The nanobody covered a surface of hydroxyacylglutathione hydrolase GloC, from Candidatus Acetothermia bacterium, where loops meet a helical patch. All structures and binding outcomes described here were computed, not measured.

Target sequence: MVFQVLETPGHTPGSVTFKSGGMLFTGDTLFAGSCGRTDFPGGDWRAMLASLKRLYELPGEFKVYPGHEWTTTLGDERRTNCFMRQALDEA

Starting nanobody: QVQLQESGGGLVQTGGSLRLSCKASGRTSSILLMAWSRQAPGKQREFVASINWEGGSAYYSGSVKGRFTVSRDNAKETVYLQMNDLKPEDSAVYYCAAYGYDPDGKYDYLFPYWGRGTQVTVSS

Here is the predicted structure of the unmutated complex.
Amino acid sequence: MVFQVLETPGHTPGSVTFKSGGMLFTGDTLFAGSCGRTDFPGGDWRAMLASLKRLYELPGEFKVYPGHEWTTTLGDERRTNCFMRQALDEA
Amino acid sequence: QVQLQESGGGLVQTGGSLRLSCKASGRTSSILLMAWSRQAPGKQREFVASINWEGGSAYYSGSVKGRFTVSRDNAKETVYLQMNDLKPEDSAVYYCAAYGYDPDGKYDYLFPYWGRGTQVTVSS
């Protein structure tokens, strides 16, 4: 299995998302219906928005595996996630 | 704990208007953003609008932009959704949500609290 590494900073400066086939492992960046908090040291809300926009713009459909909590799909999050909407409008 | 109560739903004719309210109560000092979503029977829930608690920046889905306006009254801890030029496809249960940082630091994500929803029905 081969993983592509996407830089998705915001929760931390070093946060990444792993992409493999139809799967995204989003760590503490994208969660079902939410996103990672950025108020801890090293967090950056503008970087989080840019990272969410990067994920929004990936072509195709993906199963999303956050670092913990519920799995989701990128299609569902494009439709329902208010933080991805904010990212698209601001980043 | 945050509790949310939506109100203002009802039956309206195509082209009409409604104003929804969402009152927050409980530990509301941690709220960063409030959002409206909707779900029609047999369809997936979809984003409608959101507003940042501080600064008041508002964001809209493409299907409602220009017709709906979200606003807030922080003194009343209430968010409003003004819905104009309503169409039958706007018929849905409308849900309010509040997002904030967990003050105990247990969660690495913005934690959501949801209301119970209010029905909007637009007749053709």

Numbering is sequential along each chain, with no antibody scheme. CDR3 lay along target loop residues G33 to D39 and reached H11, D28 and E69. Framework Q44 and F47, together with CDR2 Y59, met the target's helical stretch from D76 to E90. Edits always refer to the binder, and each trial was compared with the reference, the best design up to that point.

## Trial 1: Y101Q

CDR3 Y101 rested against target R37 and D39. With glutamine there, computed binding was essentially unchanged, and the starting design remained the reference. Q101 kept only the D39 contact, suggesting that a polar side chain could stand in for the ring.

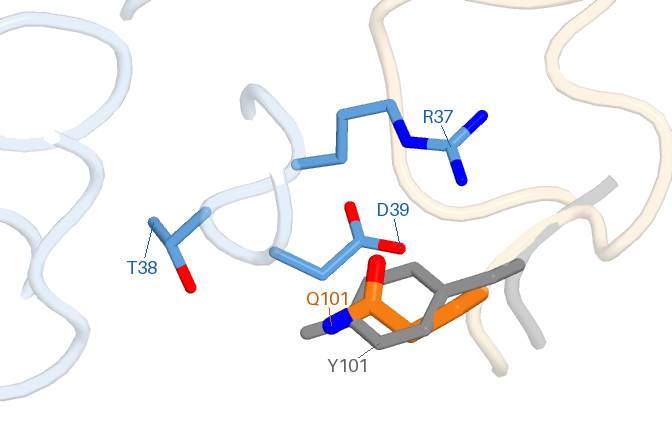
Y101Q beside target R37, T38 and D39, with the old side chain gray, the new one orange and target residues blue. In every panel, a dashed line is a polar contact in that particular model; only those that persist from model to model count as bonds in the text.

## Trial 2: Y99E/Y101F

CDR3 Y99 hydrogen-bonded to the target's G33 backbone and leaned on C82 and F83, while Y101 met R37 and D39. The pair ranked far lower and was dropped. No reliable pose emerged. A charge beside nonpolar C82 and F83 may have been costly, but the edits were not separated.

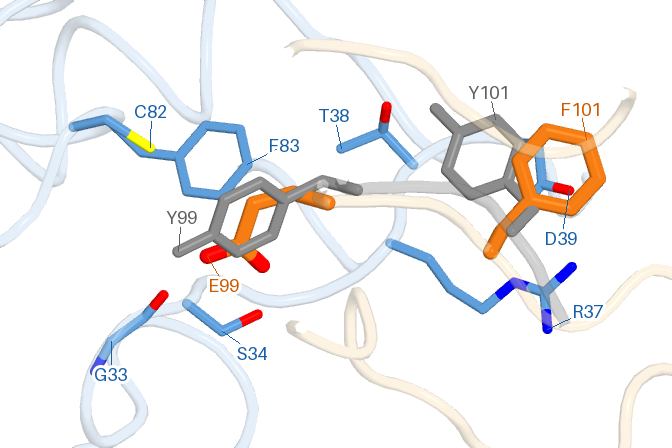
Y99E/Y101F with target G33, S34, R37, T38, D39, C82 and F83.

## Trial 3: E54S/P112T

Neither CDR2 E54 nor CDR3 P112 had a persistent target contact. The modelled interface deteriorated sharply, so neither edit was kept. T112 grazed target G33 and S34, binder Y99 lost its hydrogen bond to G33, and Y109 gained one to target E69. These shifts hardly explain the drop, though proline may have shaped CDR3.

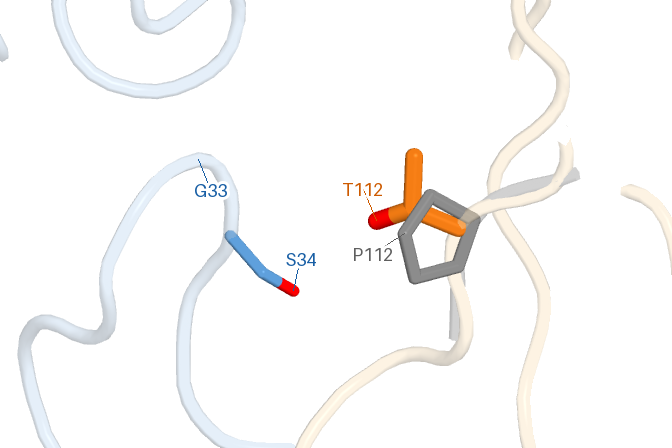
P112T beside target G33 and S34.

## Trial 4: S50W/Y101V

CDR2 S50 only brushed target C82, and Y101 lay against R37 and D39. The combination was computed to be highly unfavorable and was discarded. The binder could not be placed with confidence. Tryptophan may have crowded C82, or valine may have suited its charged neighbours poorly.

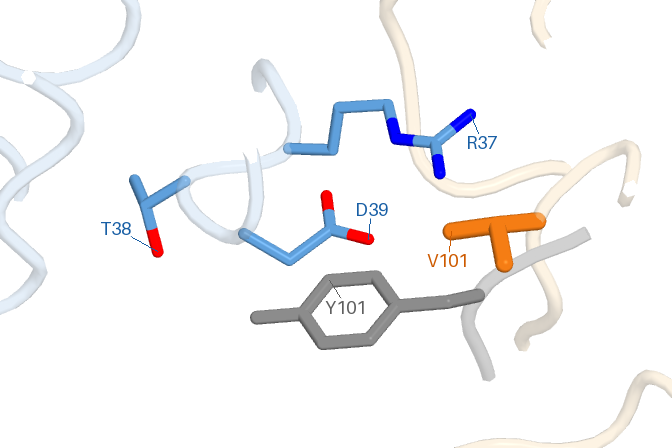
Y101V with target R37, T38 and D39.

## Trial 5: Y59L/L110A

Y59 hydrogen-bonded to target Q86 and E90. CDR3 L110 bound S34 and C35 through its backbone and nestled against C35, R37, W45 and F83. The variant was far inferior by the score and was set aside. L59 lay against R85, Q86 and D89 without hydrogen bonds, while A110 kept the backbone bonds but packed only against F83. Either loss could have mattered.

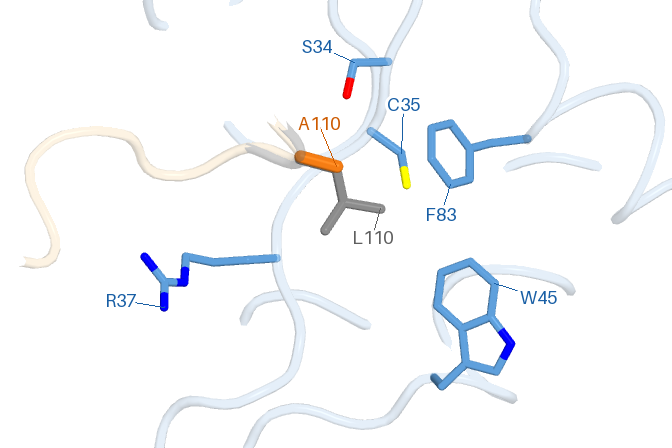
L110A among target S34, C35, R37, W45 and F83.

## Trial 6: L110I

L110 occupied the pocket lined by target C35, R37, W45 and F83. With isoleucine, computed binding went up, and this design became the reference. I110 had the same partners, and binder Y99 lost its hydrogen bond to G33, so the contacts do not explain the gain. A β-branched residue may favor the extended backbone that pairs with the target loop.

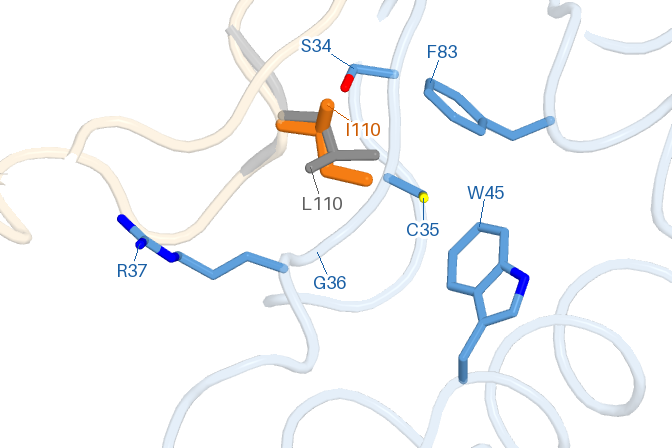
L110I with target S34, C35, G36, R37, W45 and F83.

## Trial 7: Y107I

CDR3 Y107 hydrogen-bonded to target R37 through its backbone. The variant ranked about level, and tyrosine stayed. I107 made the same bond, which presumably needed no particular side chain.

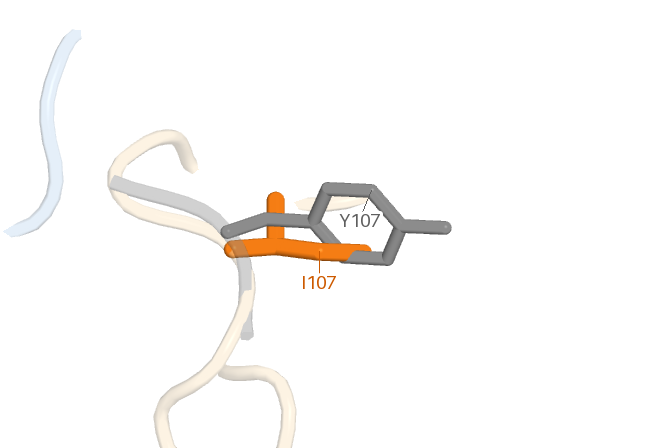
Y107I, with no target residue close enough to draw.

## Trial 8: N52R/Y99L

CDR2 N52 skimmed target Q86, and Y99 sat against C82 and F83. Computed binding went down steeply, and the reference stood. R52 only grazed W45 and Q86, while L99 retained tyrosine's partners. The contacts leave the drop unexplained, although leucine may have fitted less well than a flat ring.

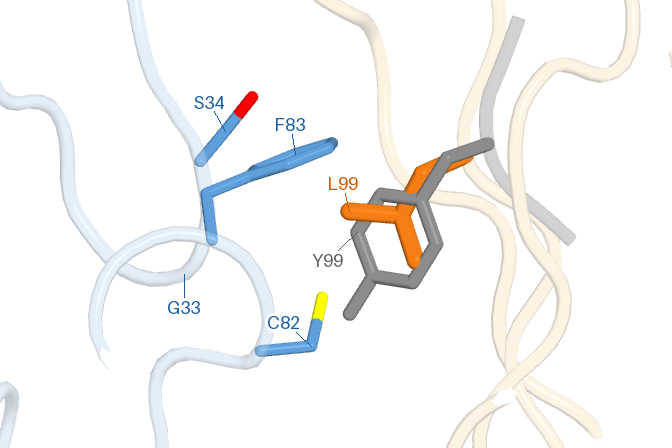
Y99L with target G33, S34, C82 and F83.

## Trial 9: S50P/Y109F

S50 lay at the edge of target C82, and CDR3 Y109 contacted F31, H68 and E69. This pair ranked much lower and was not retained. P50 lost touch with the target, F109 kept F31 and E69 but not H68, and binder Y59 no longer packed against E90. Proline may have distorted its strand, or the tyrosine hydroxyl may have been missed.

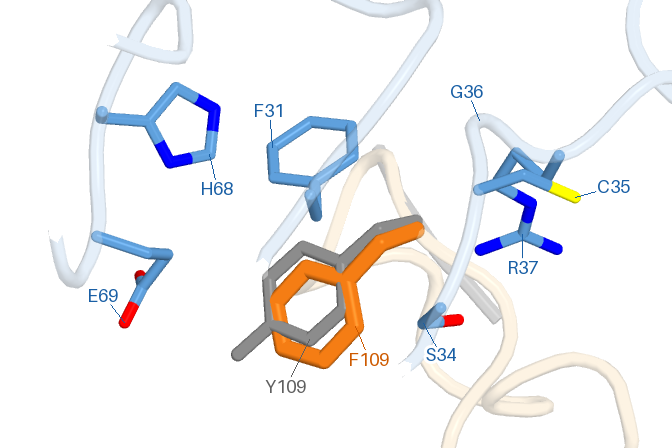
Y109F with target F31, S34, C35, G36, R37, H68 and E69.

## Trial 10: L33N/D108Q

CDR1 L33 touched target F83. CDR3 D108 met H11 and paired backbones with R37, but sat close to the like-charged D28. The modelled interface improved, and both edits entered the reference. N33 still touched F83. Q108 kept the backbone pairing, hydrogen-bonded to H11 and lay against D28 and H68. Relief of charge repulsion is a plausible reason, though neither edit was tried alone.

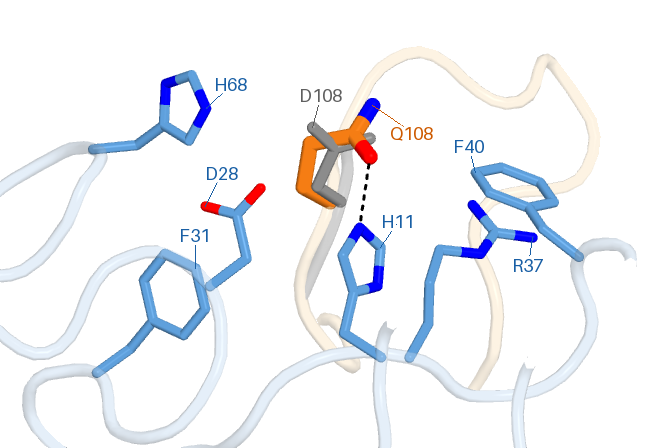
D108Q with target H11, D28, F31, R37, F40 and H68.

## Trial 11: L32F/Y99H

CDR1 L32 had no lasting target contact, whereas Y99 rested on C82 and F83. The result was inferior by the score and was not adopted. F32 reached W45 and F83, and H99 hydrogen-bonded to the G33 backbone but left C82. Binder I110 lost W45, hinting that F32 competed for that surface.

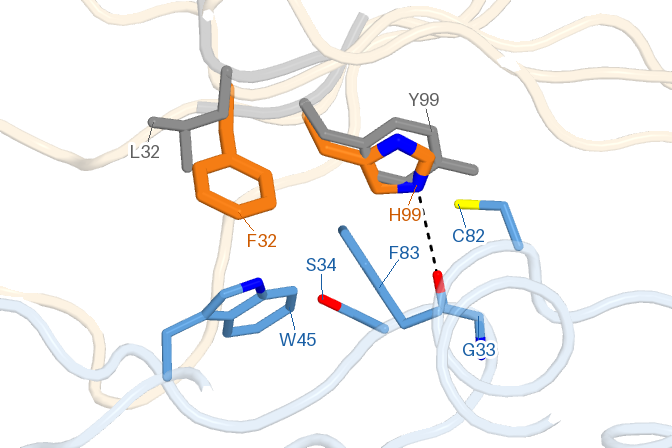
L32F/Y99H with target G33, S34, W45, C82 and F83.

## Trial 12: D102Y/G105S

In CDR3, the D102 backbone hydrogen-bonded to target R37, and G105 lightly touched R37 and F40. The edits were computed to be roughly neutral and were left out. Y102 made no steady contact, and S105 grazed R37. Elsewhere, binder Y99 regained its bond to G33 while Y109 lost one to E69, so gains and losses may have cancelled.

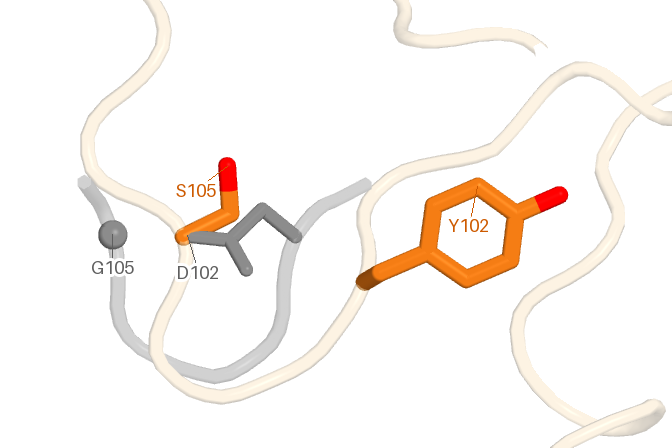
D102Y/G105S, with the old binder laid onto the new pose and no target residue close enough to draw.

## Trial 13: I110S

I110 filled the space between target C35, R37, W45 and F83. Serine ranked far lower, so isoleucine stayed. S110 kept the backbone bonds and added a hydrogen bond to S34, and binder D102 gained a salt bridge with R37. However, S110 packed only against F83, suggesting that polar bonds could not replace nonpolar bulk in this pocket.

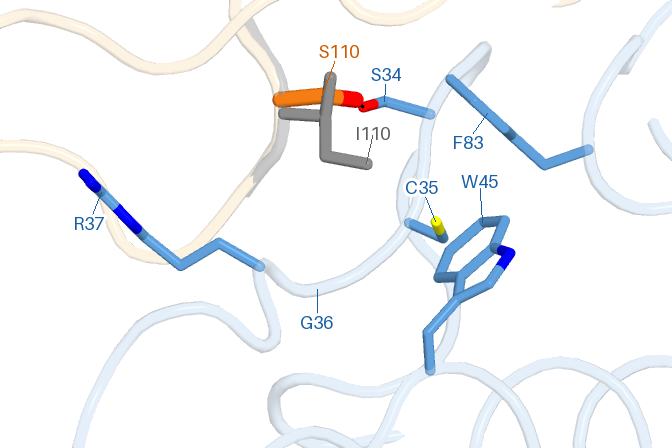
I110S with target S34, C35, G36, R37, W45 and F83.

## Trial 14: L32F/Y101I

L32 had no regular partner, while Y101 lay on target R37 and D39 and, in this reference, hydrogen-bonded to T38. The modelled interface deteriorated greatly, and both edits were dropped. F32 again reached W45 and F83, but I101 scarcely met R37 and D39 and lacked the T38 bond. This polar patch may prefer glutamine or tyrosine, though F32 could share the blame.

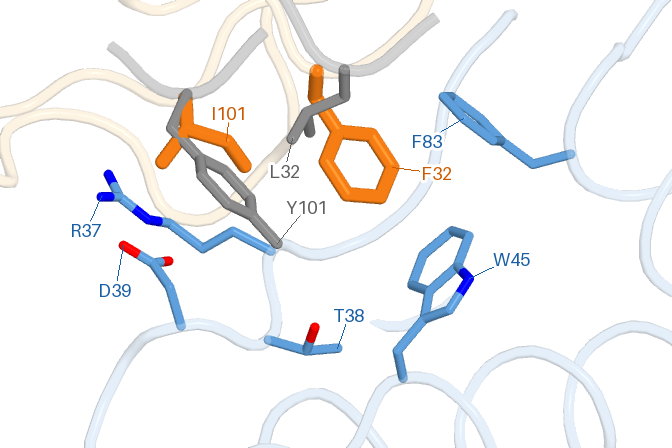
L32F/Y101I with target R37, T38, D39, W45 and F83.

## Trial 15: Q108R/I110L

Q108 hydrogen-bonded to target H11 and touched D28 and H68, while I110 occupied the pocket beside F83. Computed binding went down, and the reference was kept. R108 formed a salt bridge with D28 but no hydrogen bond to H11, and L110 kept isoleucine's partners. Since leucine had already ranked below isoleucine, arginine's own effect is uncertain.

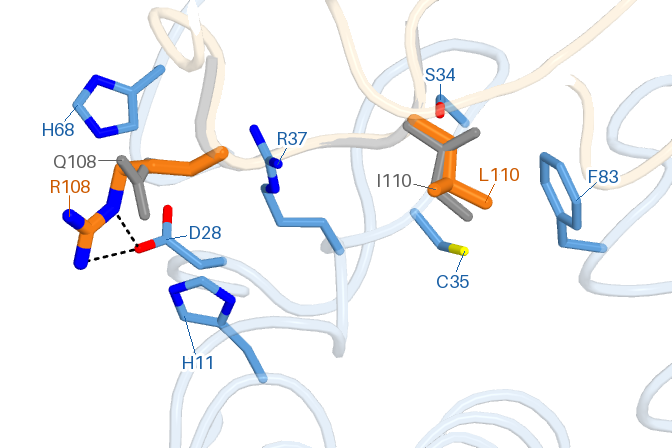
Q108R/I110L with target H11, D28, S34, C35, R37, H68 and F83.

## Trial 16: A58T/F111I

Neither CDR2 A58 nor CDR3 F111 consistently touched the target. The pair was computed to be favorable and was carried into the reference. The new residues also made no steady contact, but binder Y59 gained a hydrogen bond to target Q86, and Y101 lost its bond to T38. The effect was probably indirect, perhaps through the positioning of neighbouring Y59 and I110.

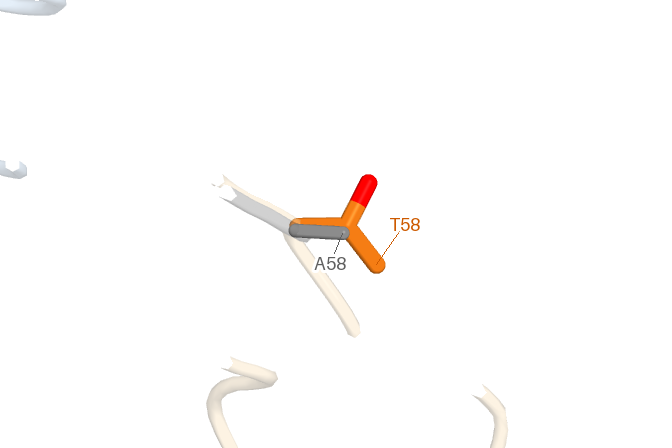
A58T, with no target residue close enough to draw.

## Trial 17: Q108R/I110L

In the updated reference, Q108 still engaged target H11, D28 and H68, while I110 packed against R37 and F83. The variant ranked lower and was not kept. R108 again bridged to D28, losing the H11 hydrogen bond and this time the H68 contact, while L110 added packing against C35. The salt bridge apparently did not offset the other changes.

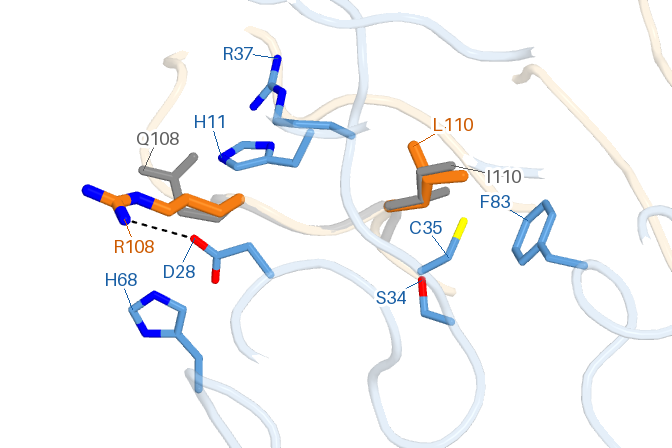
Q108R/I110L beside target H11, D28, S34, C35, R37, H68 and F83.

## What the target favors

The best design came from trial 16 and carried L33N/A58T/D108Q/L110I/F111I. It ranked far higher than the start, with a confidently predicted interface.

Final nanobody: QVQLQESGGGLVQTGGSLRLSCKASGRTSSILNMAWSRQAPGKQREFVASINWEGGSTYYSGSVKGRFTVSRDNAKETVYLQMNDLKPEDSAVYYCAAYGYDPDGKYQYIIPYWGRGTQVTVSS

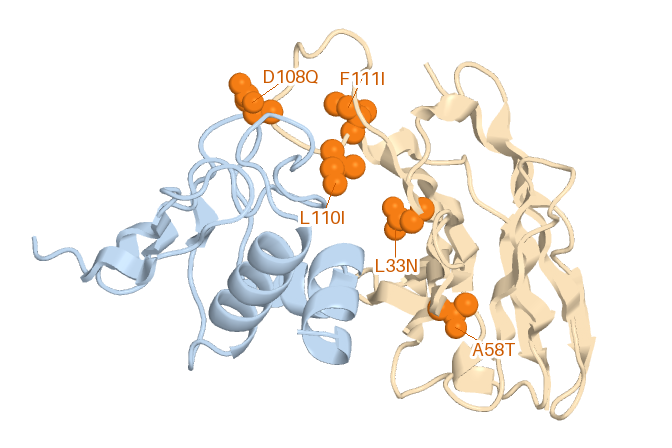
The final complex, with the target pale blue, the binder pale orange and side chains that differ from the start as orange spheres.

The predictions favor a CDR3 whose backbone pairs with target S34, C35 and R37. Binder position 110 wants nonpolar bulk facing R37 and F83, with isoleucine ahead of leucine and serine far behind. At 108, the favored designs had neutral glutamine, which bonded to target H11 without placing a negative charge beside D28. Position 101 tolerated tyrosine or glutamine, and 107 tyrosine or isoleucine.

The favored designs also kept binder Y99 on target C82 and F83, Y59 bonded to Q86 and E90, and Y109 against F31 and E69, while the untested framework residues Q44 and F47 held R79. Evidence from paired edits argues, less firmly, against replacing these three tyrosines, removing P112, or introducing phenylalanine at 32, tryptophan or proline at 50, or a nonpolar residue at 101.